Q: What is the target?

A: Bacterial glycerol-3-phosphate cytidylyltransferase, here paired with a 64-residue helical minibinder. Every structure and outcome is computed, and none comes from a binding measurement.

Q: The target sequence is: MKKVITYGTFDLLHPGHIHLLRRARALGDYLIVGVSTDDFNHKKNKNAFHNYADRRTIVEAIRYVDQVIPETSWEQKPDDILTYDIDIFVMGDDWRGQFDDLKTYCDVVYLPRTTGISTSKIKKSHLF

The starting binder is: MTIEDAYETLREIRKYRPFVDEERFARIVRRFKRAKREGASREDKESLMRDSRELLREAKRRAQ

Backbone model:
């Protein structure tokens, strides 16, 4: 069984999130998603529209997601890879190179995101 | 030795990351993951722990 992990806030879910998760799931047999807690987002100077409990509920309902875990720190990723026996770590291509130190622990893949849509873009557009 | 003991050694090596031979570290991590997934003999687990401790000792020496 090949296990894949990715991380994110997953606020104001949009098709770009779904495309990323589908492609991440297709790399293996089991997809774990780390969803940023509210406290961790505050440490990152981010404010999510939905709280952690609601974002977790939404992500857990996505058909490509097999398991959700909390993302509480920058440092947890090596421990998660070992604990959950992860084969592939995935992030969007905006992050290219920034997680290459995880190559010690597993394969690292950066996926192109769907252009034109992001939670940050939605928040800035005054449409929400 | 247990899987938990190996986890602790791998965490200790991480504290010395700038001084660690990355290729050896990656090979040790791959051996650990295979042993966890597929099991390993007592001899293989002991060898893995010995190699992990040697890598840590070398990293500590380089840090001085």
């Amino acid at each position: 069984m090949k296990k894949v992990i990715t991380y994110g806030t997953f606020d104001l879910l949009h098709p770009g999130h779904i495309h990323l998760l589908r492609r991440a799931r297709a790399l293996g047999d089991y997809l774990i998603v780390g969803v940023s807690t509210d406290d961790f987002n505050h440490k990152k100077n981010k404010n999510a529209f939905h709280n952690y409990a609601d974002r977790r509920t939404i992500v857990e309902a996505i058909r490509y997601v097999d398991q959700v875990i909390p993302e509480t720190s920058w440092e947890q990723k090596p421990d998660d890879i070992l604990t959950y026996d992860i084969d592939i770590f995935v992030m969007g291509d905006d992050w290219r190179g920034q997680f290459d130190d995880l190559k010690t622990y597993c394969d690292v893949v950066y996926l192109p995101r769907t252009t034109g849509i992001s939670t940050s873009k939605i928040k800035k557009s005054h449409l929400f | 030795m247990t899987i938990e003991d190996a986890y602790e050694t791998l965490r200790e090596i991480r504290k010395y990351r700038p001084f660690v031979d990355e290729e050896r570290f990656a090979r040790i991590v791959r051996r650990f993951k295979r042993a966890k997934r597929e099991g390993a003999s007592r001899e293989d687990k002991e060898s893995l722990m010995r190699d992990s401790r040697e890598l840590l000792r070398e990293a500590k020496r380089r840090a001085q």

Where is the site?

A: It spans the target's helical Pro78, Asp79, Ile81, Leu82, Thr83, Thr104 and Tyr105, and loop residues Asp85, Ile86, Asp87 and Cys106. The binder faces it with its first two helices. All changes are to the binder, and the starting design is the current lead until one scores better.

Q: What happens with proline in place of Arg17, alanine in place of Asp21 and tyrosine in place of Phe32?

A: Predicted binding is reduced, with no reliable pose. Arg17 hydrogen-bonds to the target's Asp101 backbone and Thr104, Phe32 packs against its Leu82, and Asp21 has no steady contact. Proline cannot make those bonds and may disturb helix 1.

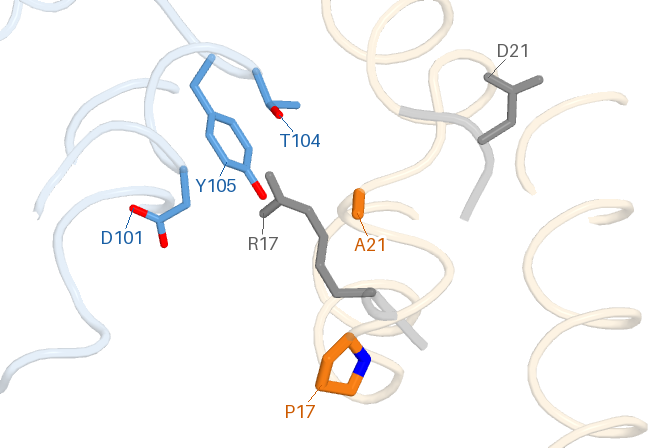
Proline at 17 and alanine at 21 with the target's Asp101, Thr104 and Tyr105, showing old side chains in gray, new in orange and target residues in blue. Here and below, any dashes link polar atoms that lie close in one sampled model; the text counts only contacts that most of the models share.

Q: And threonine in place of Phe25, with tyrosine in place of Phe32?

A: Predicted binding is essentially unchanged. Thr25 keeps the packing on the target's Thr104 but loses Tyr105, which the binder's Arg14 now touches. Tyr32 still meets the target's Leu82, so that ring appears to tolerate a hydroxyl.

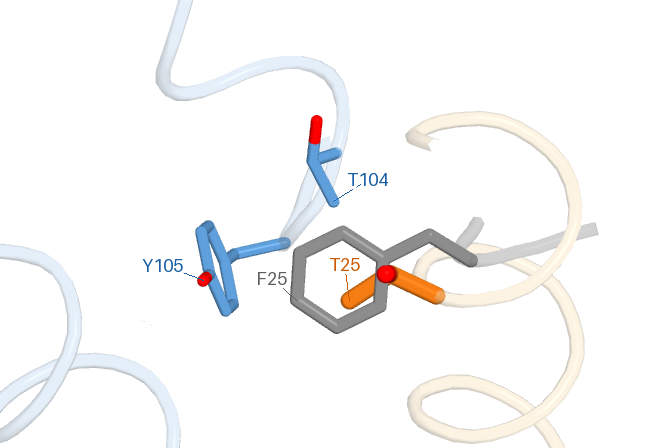
Threonine at 25 with the target's Thr104 and Tyr105.

Q: Lysine in place of both Arg14 and Arg17?

A: This is predicted to weaken binding greatly, leaving no dependable pose. In the current lead, Arg14 lies against the target's Pro78 and forms a salt bridge with its Asp79. Lysine keeps the charge, so arginine's reach and flat, multiply hydrogen-bonding tip may matter at either position.

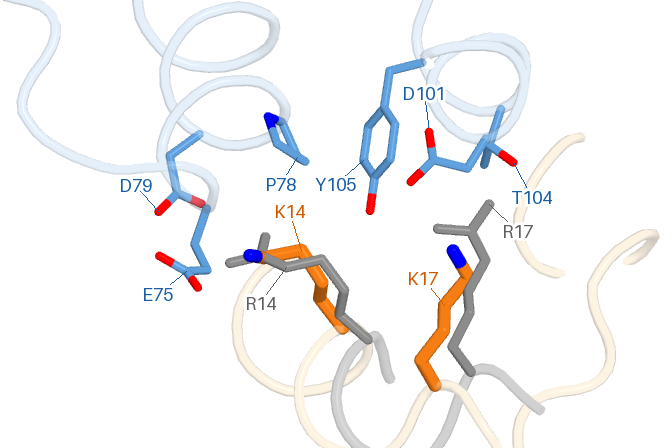
Lysines at 14 and 17 with the target's Pro78, Asp79, Asp101 and Thr104.

Q: What about glutamine in place of Glu8, glutamate in place of Arg27 and glutamine in place of Arg53?

A: The design outperforms in silico and becomes the current lead. None of these positions steadily touches the target, before or after. The binder's Tyr7 gains a hydrogen bond to the target's Asp79, and Arg14 one to its Glu75 backbone, so the benefit seems indirect.

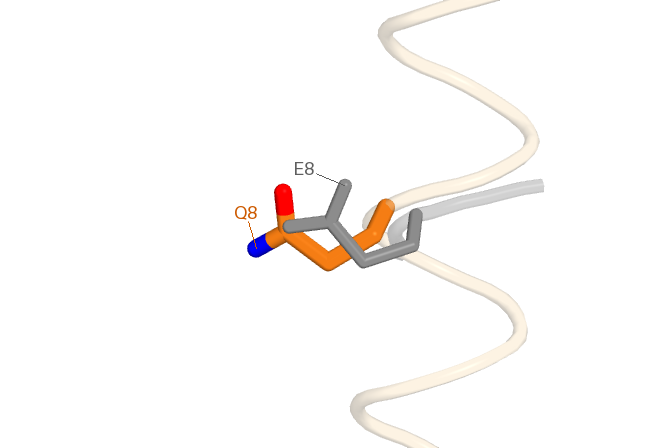
Glutamine at 8, with no target residue close enough to draw.

Q: Phenylalanine in place of Val29 and methionine in place of Arg37?

A: The result is far inferior by the score, and its placement is uncertain. Val29 packs against the target's Tyr105, where a ring may crowd. Methionine cannot replace Arg37's salt bridges to the target's Asp85 and Asp87.

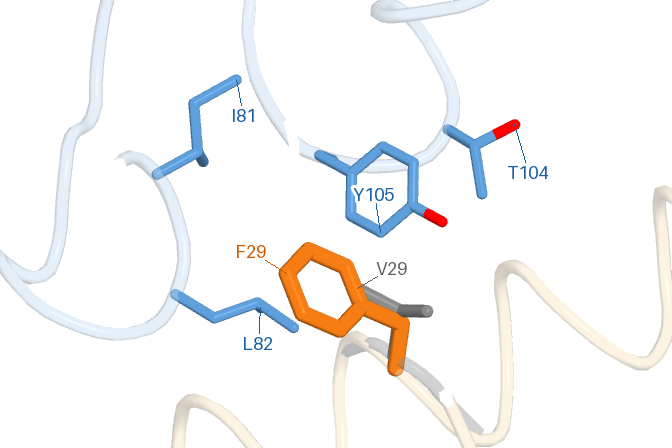
Phenylalanine at 29, overlaid on the earlier pose, with the target's Leu82 and Tyr105.

Q: Asparagine in place of Arg11 and Arg17, with tryptophan in place of Arg14 and Phe32?

A: Predicted binding is sharply reduced, and no convincing complex forms. Both arginines pairing with the target's Asp79 disappear, a likely cost beside an acidic residue. Arg17's hydrogen bonds and Phe32's fit against the target's Leu82 are also at risk.

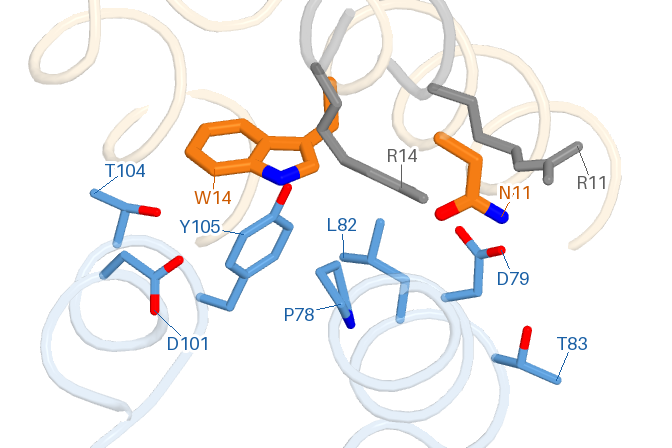
Tryptophan at 14 and asparagine at 11 with the target's Pro78, Asp79 and Leu82.

Q: Arginine in place of Tyr7, lysine in place of Arg14, and leucine in place of Phe25 and Arg37?

A: This underperforms heavily in silico, without a trustworthy pose. It puts a charge where Tyr7 covers the target's Leu82, shrinks the side chain against its Tyr105, and alters both acid-facing positions. Any of these could contribute.

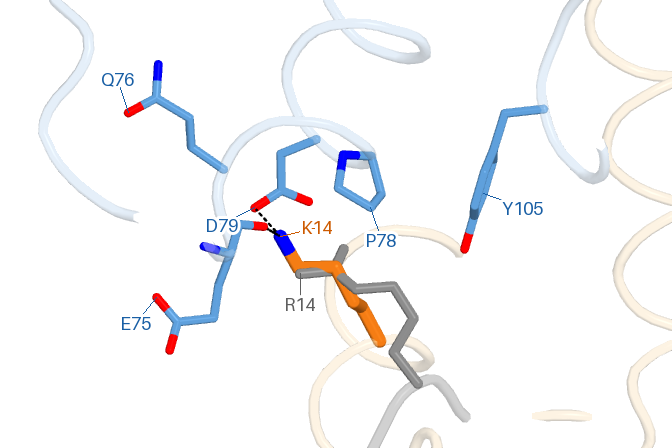
Lysine at 14 with the target's Glu75, Pro78 and Asp79.

Q: How about alanine in place of Val20 and Ser47, and histidine in place of Lys36?

A: The set is predicted to weaken binding greatly, and the pose becomes unreliable. Only Lys36 steadily contacts the target, hydrogen-bonding to the backbone of Leu82 and Thr83, but that does not establish it as the cause.

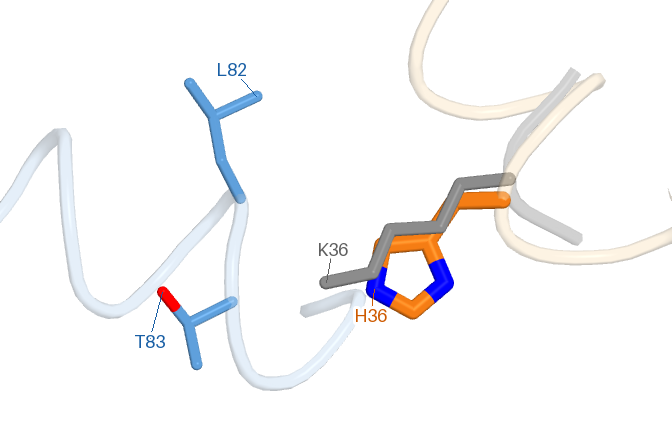
Histidine at 36 with the target's Leu82 and Thr83.

Q: Methionine in place of Glu22 and arginine in place of Phe25?

A: The design is inferior by the score. The binder sits differently: position 22 loses its hydrogen bond to the target's Thr104, and Arg25 leaves Thr104 and Tyr105 for the target's Asp85 and Leu82 backbone. The new salt bridge apparently does not compensate for the old arrangement.

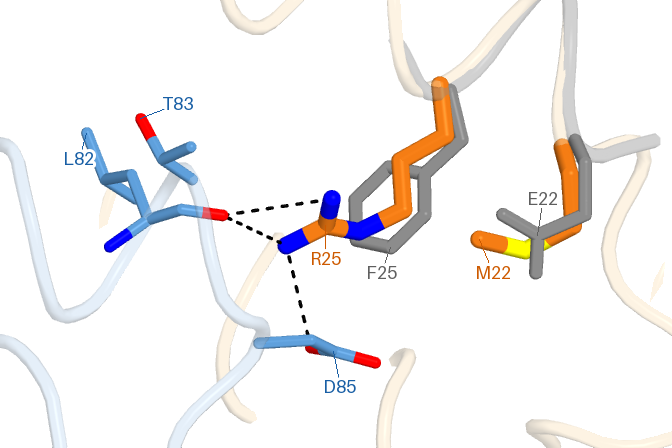
Arginine at 25 and methionine at 22, with the old binder overlaid on the new pose, near the target's Leu82, Thr83 and Asp85.

Q: Leucine in place of Tyr7 and tyrosine in place of Phe25?

A: Predicted binding is improved, making this the current lead. Leu7 keeps the nonpolar contact with the target's Leu82 but drops the bond to Asp79. Tyr25 retains the packing on the target's Thr104 and Tyr105 and adds a hydrogen bond to Tyr105. Either change may help, even though the binder's Arg14 and Arg17 lose hydrogen bonds.

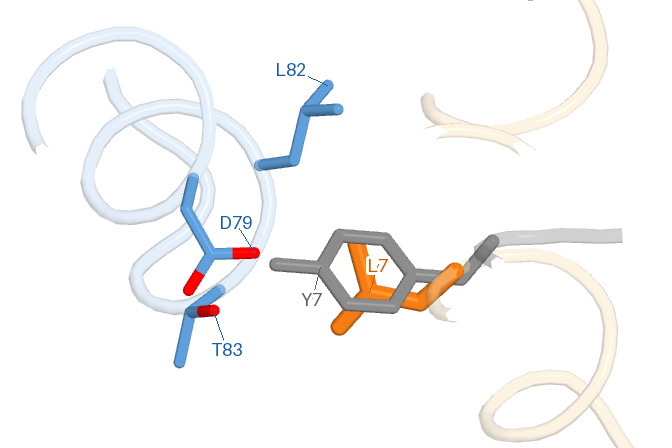
Leucine at 7 with the target's Asp79, Leu82 and Thr83.

Q: Alanine in place of Glu22 and arginine in place of Glu46?

A: Predicted binding stays about level, so the current lead stands. Glu22 no longer holds a steady target contact, nor does Glu46 in helix 3, and their replacements make none.

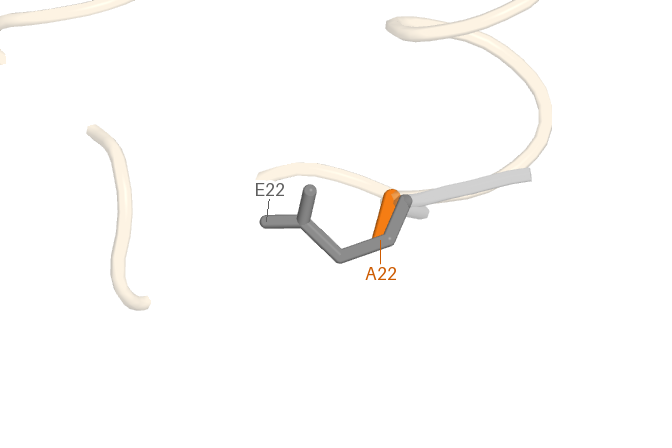
Alanine at 22, with no target residue within drawing range.

Q: Tyrosine in place of Arg14, serine in place of Lys36 and histidine in place of Arg37?

A: Predicted binding is much reduced, with no credible pose. Tyrosine and mostly neutral histidine are poor substitutes in the salt bridges to the target's Asp79, Asp85 and Asp87. Serine may be too short to reach its Thr83.

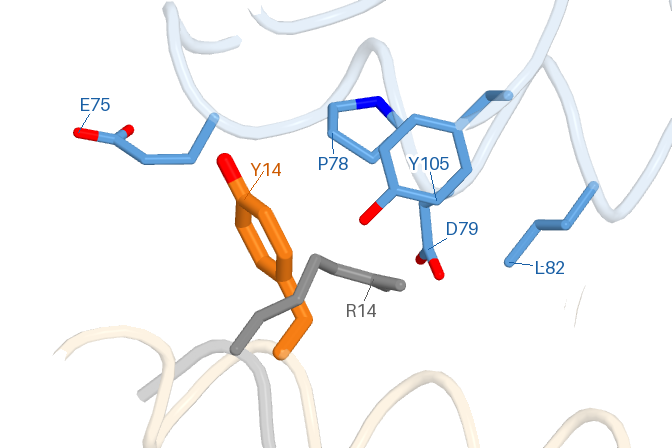
Tyrosine at 14 with the target's Pro78 and Asp79.

Q: Lysine in place of Arg14, alanine in place of Val29 and arginine in place of Lys33?

A: This is far inferior by the score and docks uncertainly. Lys33 packs on the target's Leu82 and bonds to its Ile86 and Tyr105 backbone, where a broader tip might not fit. Alanine offers the target's Tyr105 less surface, and lysine at 14 again accompanies a large drop.

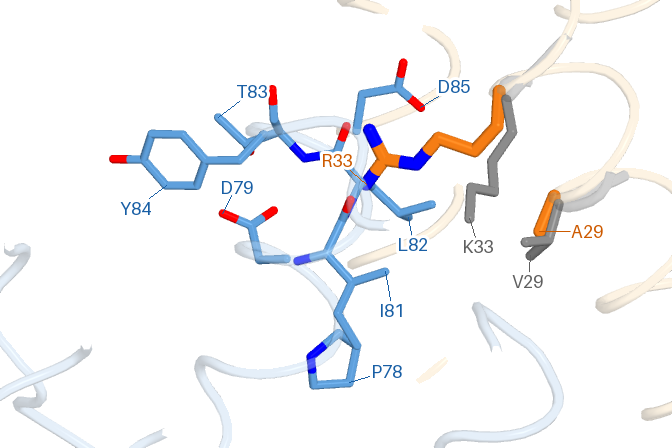
Arginine at 33 and alanine at 29, overlaid on the earlier pose, with the target's Ile81, Leu82 and Asp85.

Q: Glutamate in place of Leu7 and Ala26, with phenylalanine in place of Lys36?

A: The design underperforms severely in silico, with no dependable placement. Glu7 would bring negative charge to the target's Leu82, near its Asp79. Glu26 enlarges a residue that just grazes the target's Thr104, and phenylalanine cannot donate Lys36's bond to its Thr83 backbone.

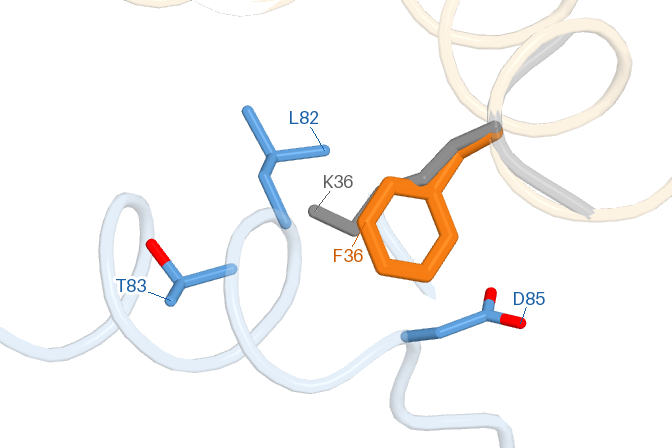
Phenylalanine at 36, overlaid on the earlier pose, with the target's Leu82, Thr83 and Asp85.

Q: Histidine in place of Lys36 and alanine in place of Ser52?

A: Predicted binding is about unchanged, and neither change is kept. His36 only brushes the target's Leu82 and Thr83, losing lysine's hydrogen bond, while the binder's Arg37 gains packing on the target's Asp85. Position 52 has no steady contact.

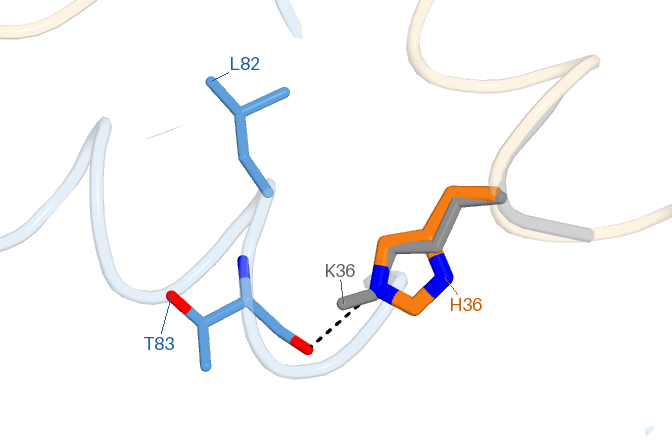
Histidine at 36 with the target's Leu82 and Thr83.

Q: Isoleucine in place of Ala6, alanine in place of Val20, histidine in place of Lys36 and leucine in place of Lys45?

A: Together they are predicted to strengthen binding, and all are kept. His36 hydrogen-bonds to the target's Leu82 backbone and packs on its Thr83, while Arg37 adds packing on its Asp85. The other three make no steady target contact. Ala20 and His36 also appeared in a much poorer design, so context seems to matter; contacts alone do not explain the difference.

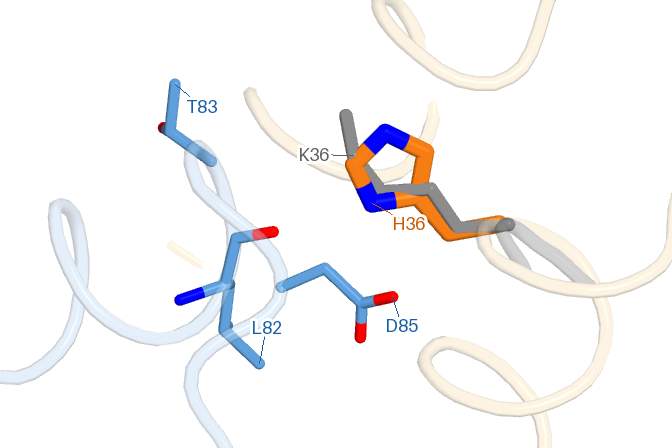
Histidine at 36 with the target's Leu82, Thr83 and Asp85.

Q: Which design is best overall?

A: That one, far superior to the start by the score, with a confidently predicted interface: MTIEDILQTLREIRKYRPFADEERYAEIVRRFKRAHREGASREDLESLMRDSQELLREAKRRAQ

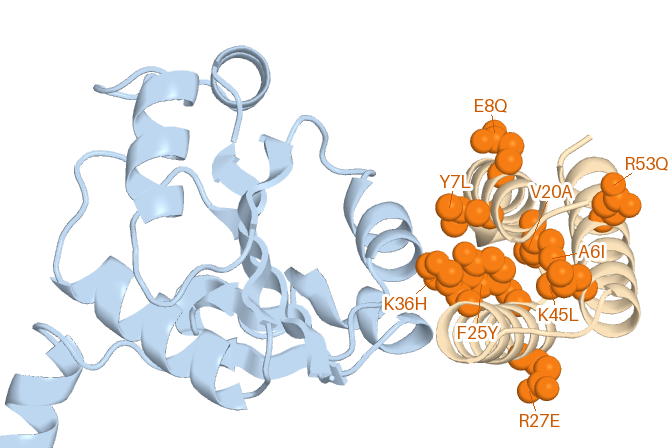
The final complex, with the target pale blue, the binder pale orange and side chains differing from the start as orange spheres.

Q: What does this target want from a binder?

A: The predictions favor nonpolar packing flanked by positive charge. The binder's Leu7, Phe32 and Lys33 cover the target's Leu82, while Tyr25 and compact Val29 meet its Tyr105, to which Tyr25 and Arg17 also hydrogen-bond. Binder arginines at 11 and 14 pair with the target's Asp79, and Arg37 with its Asp85 and Asp87. Lys33 and His36 supply hydrogen bonds to the target's backbone.

They argue against replacing those arginines, even with lysine at 14, resizing Val29, or putting charge at 7 or 25. Because changes always come in groups, each of these preferences remains an inference.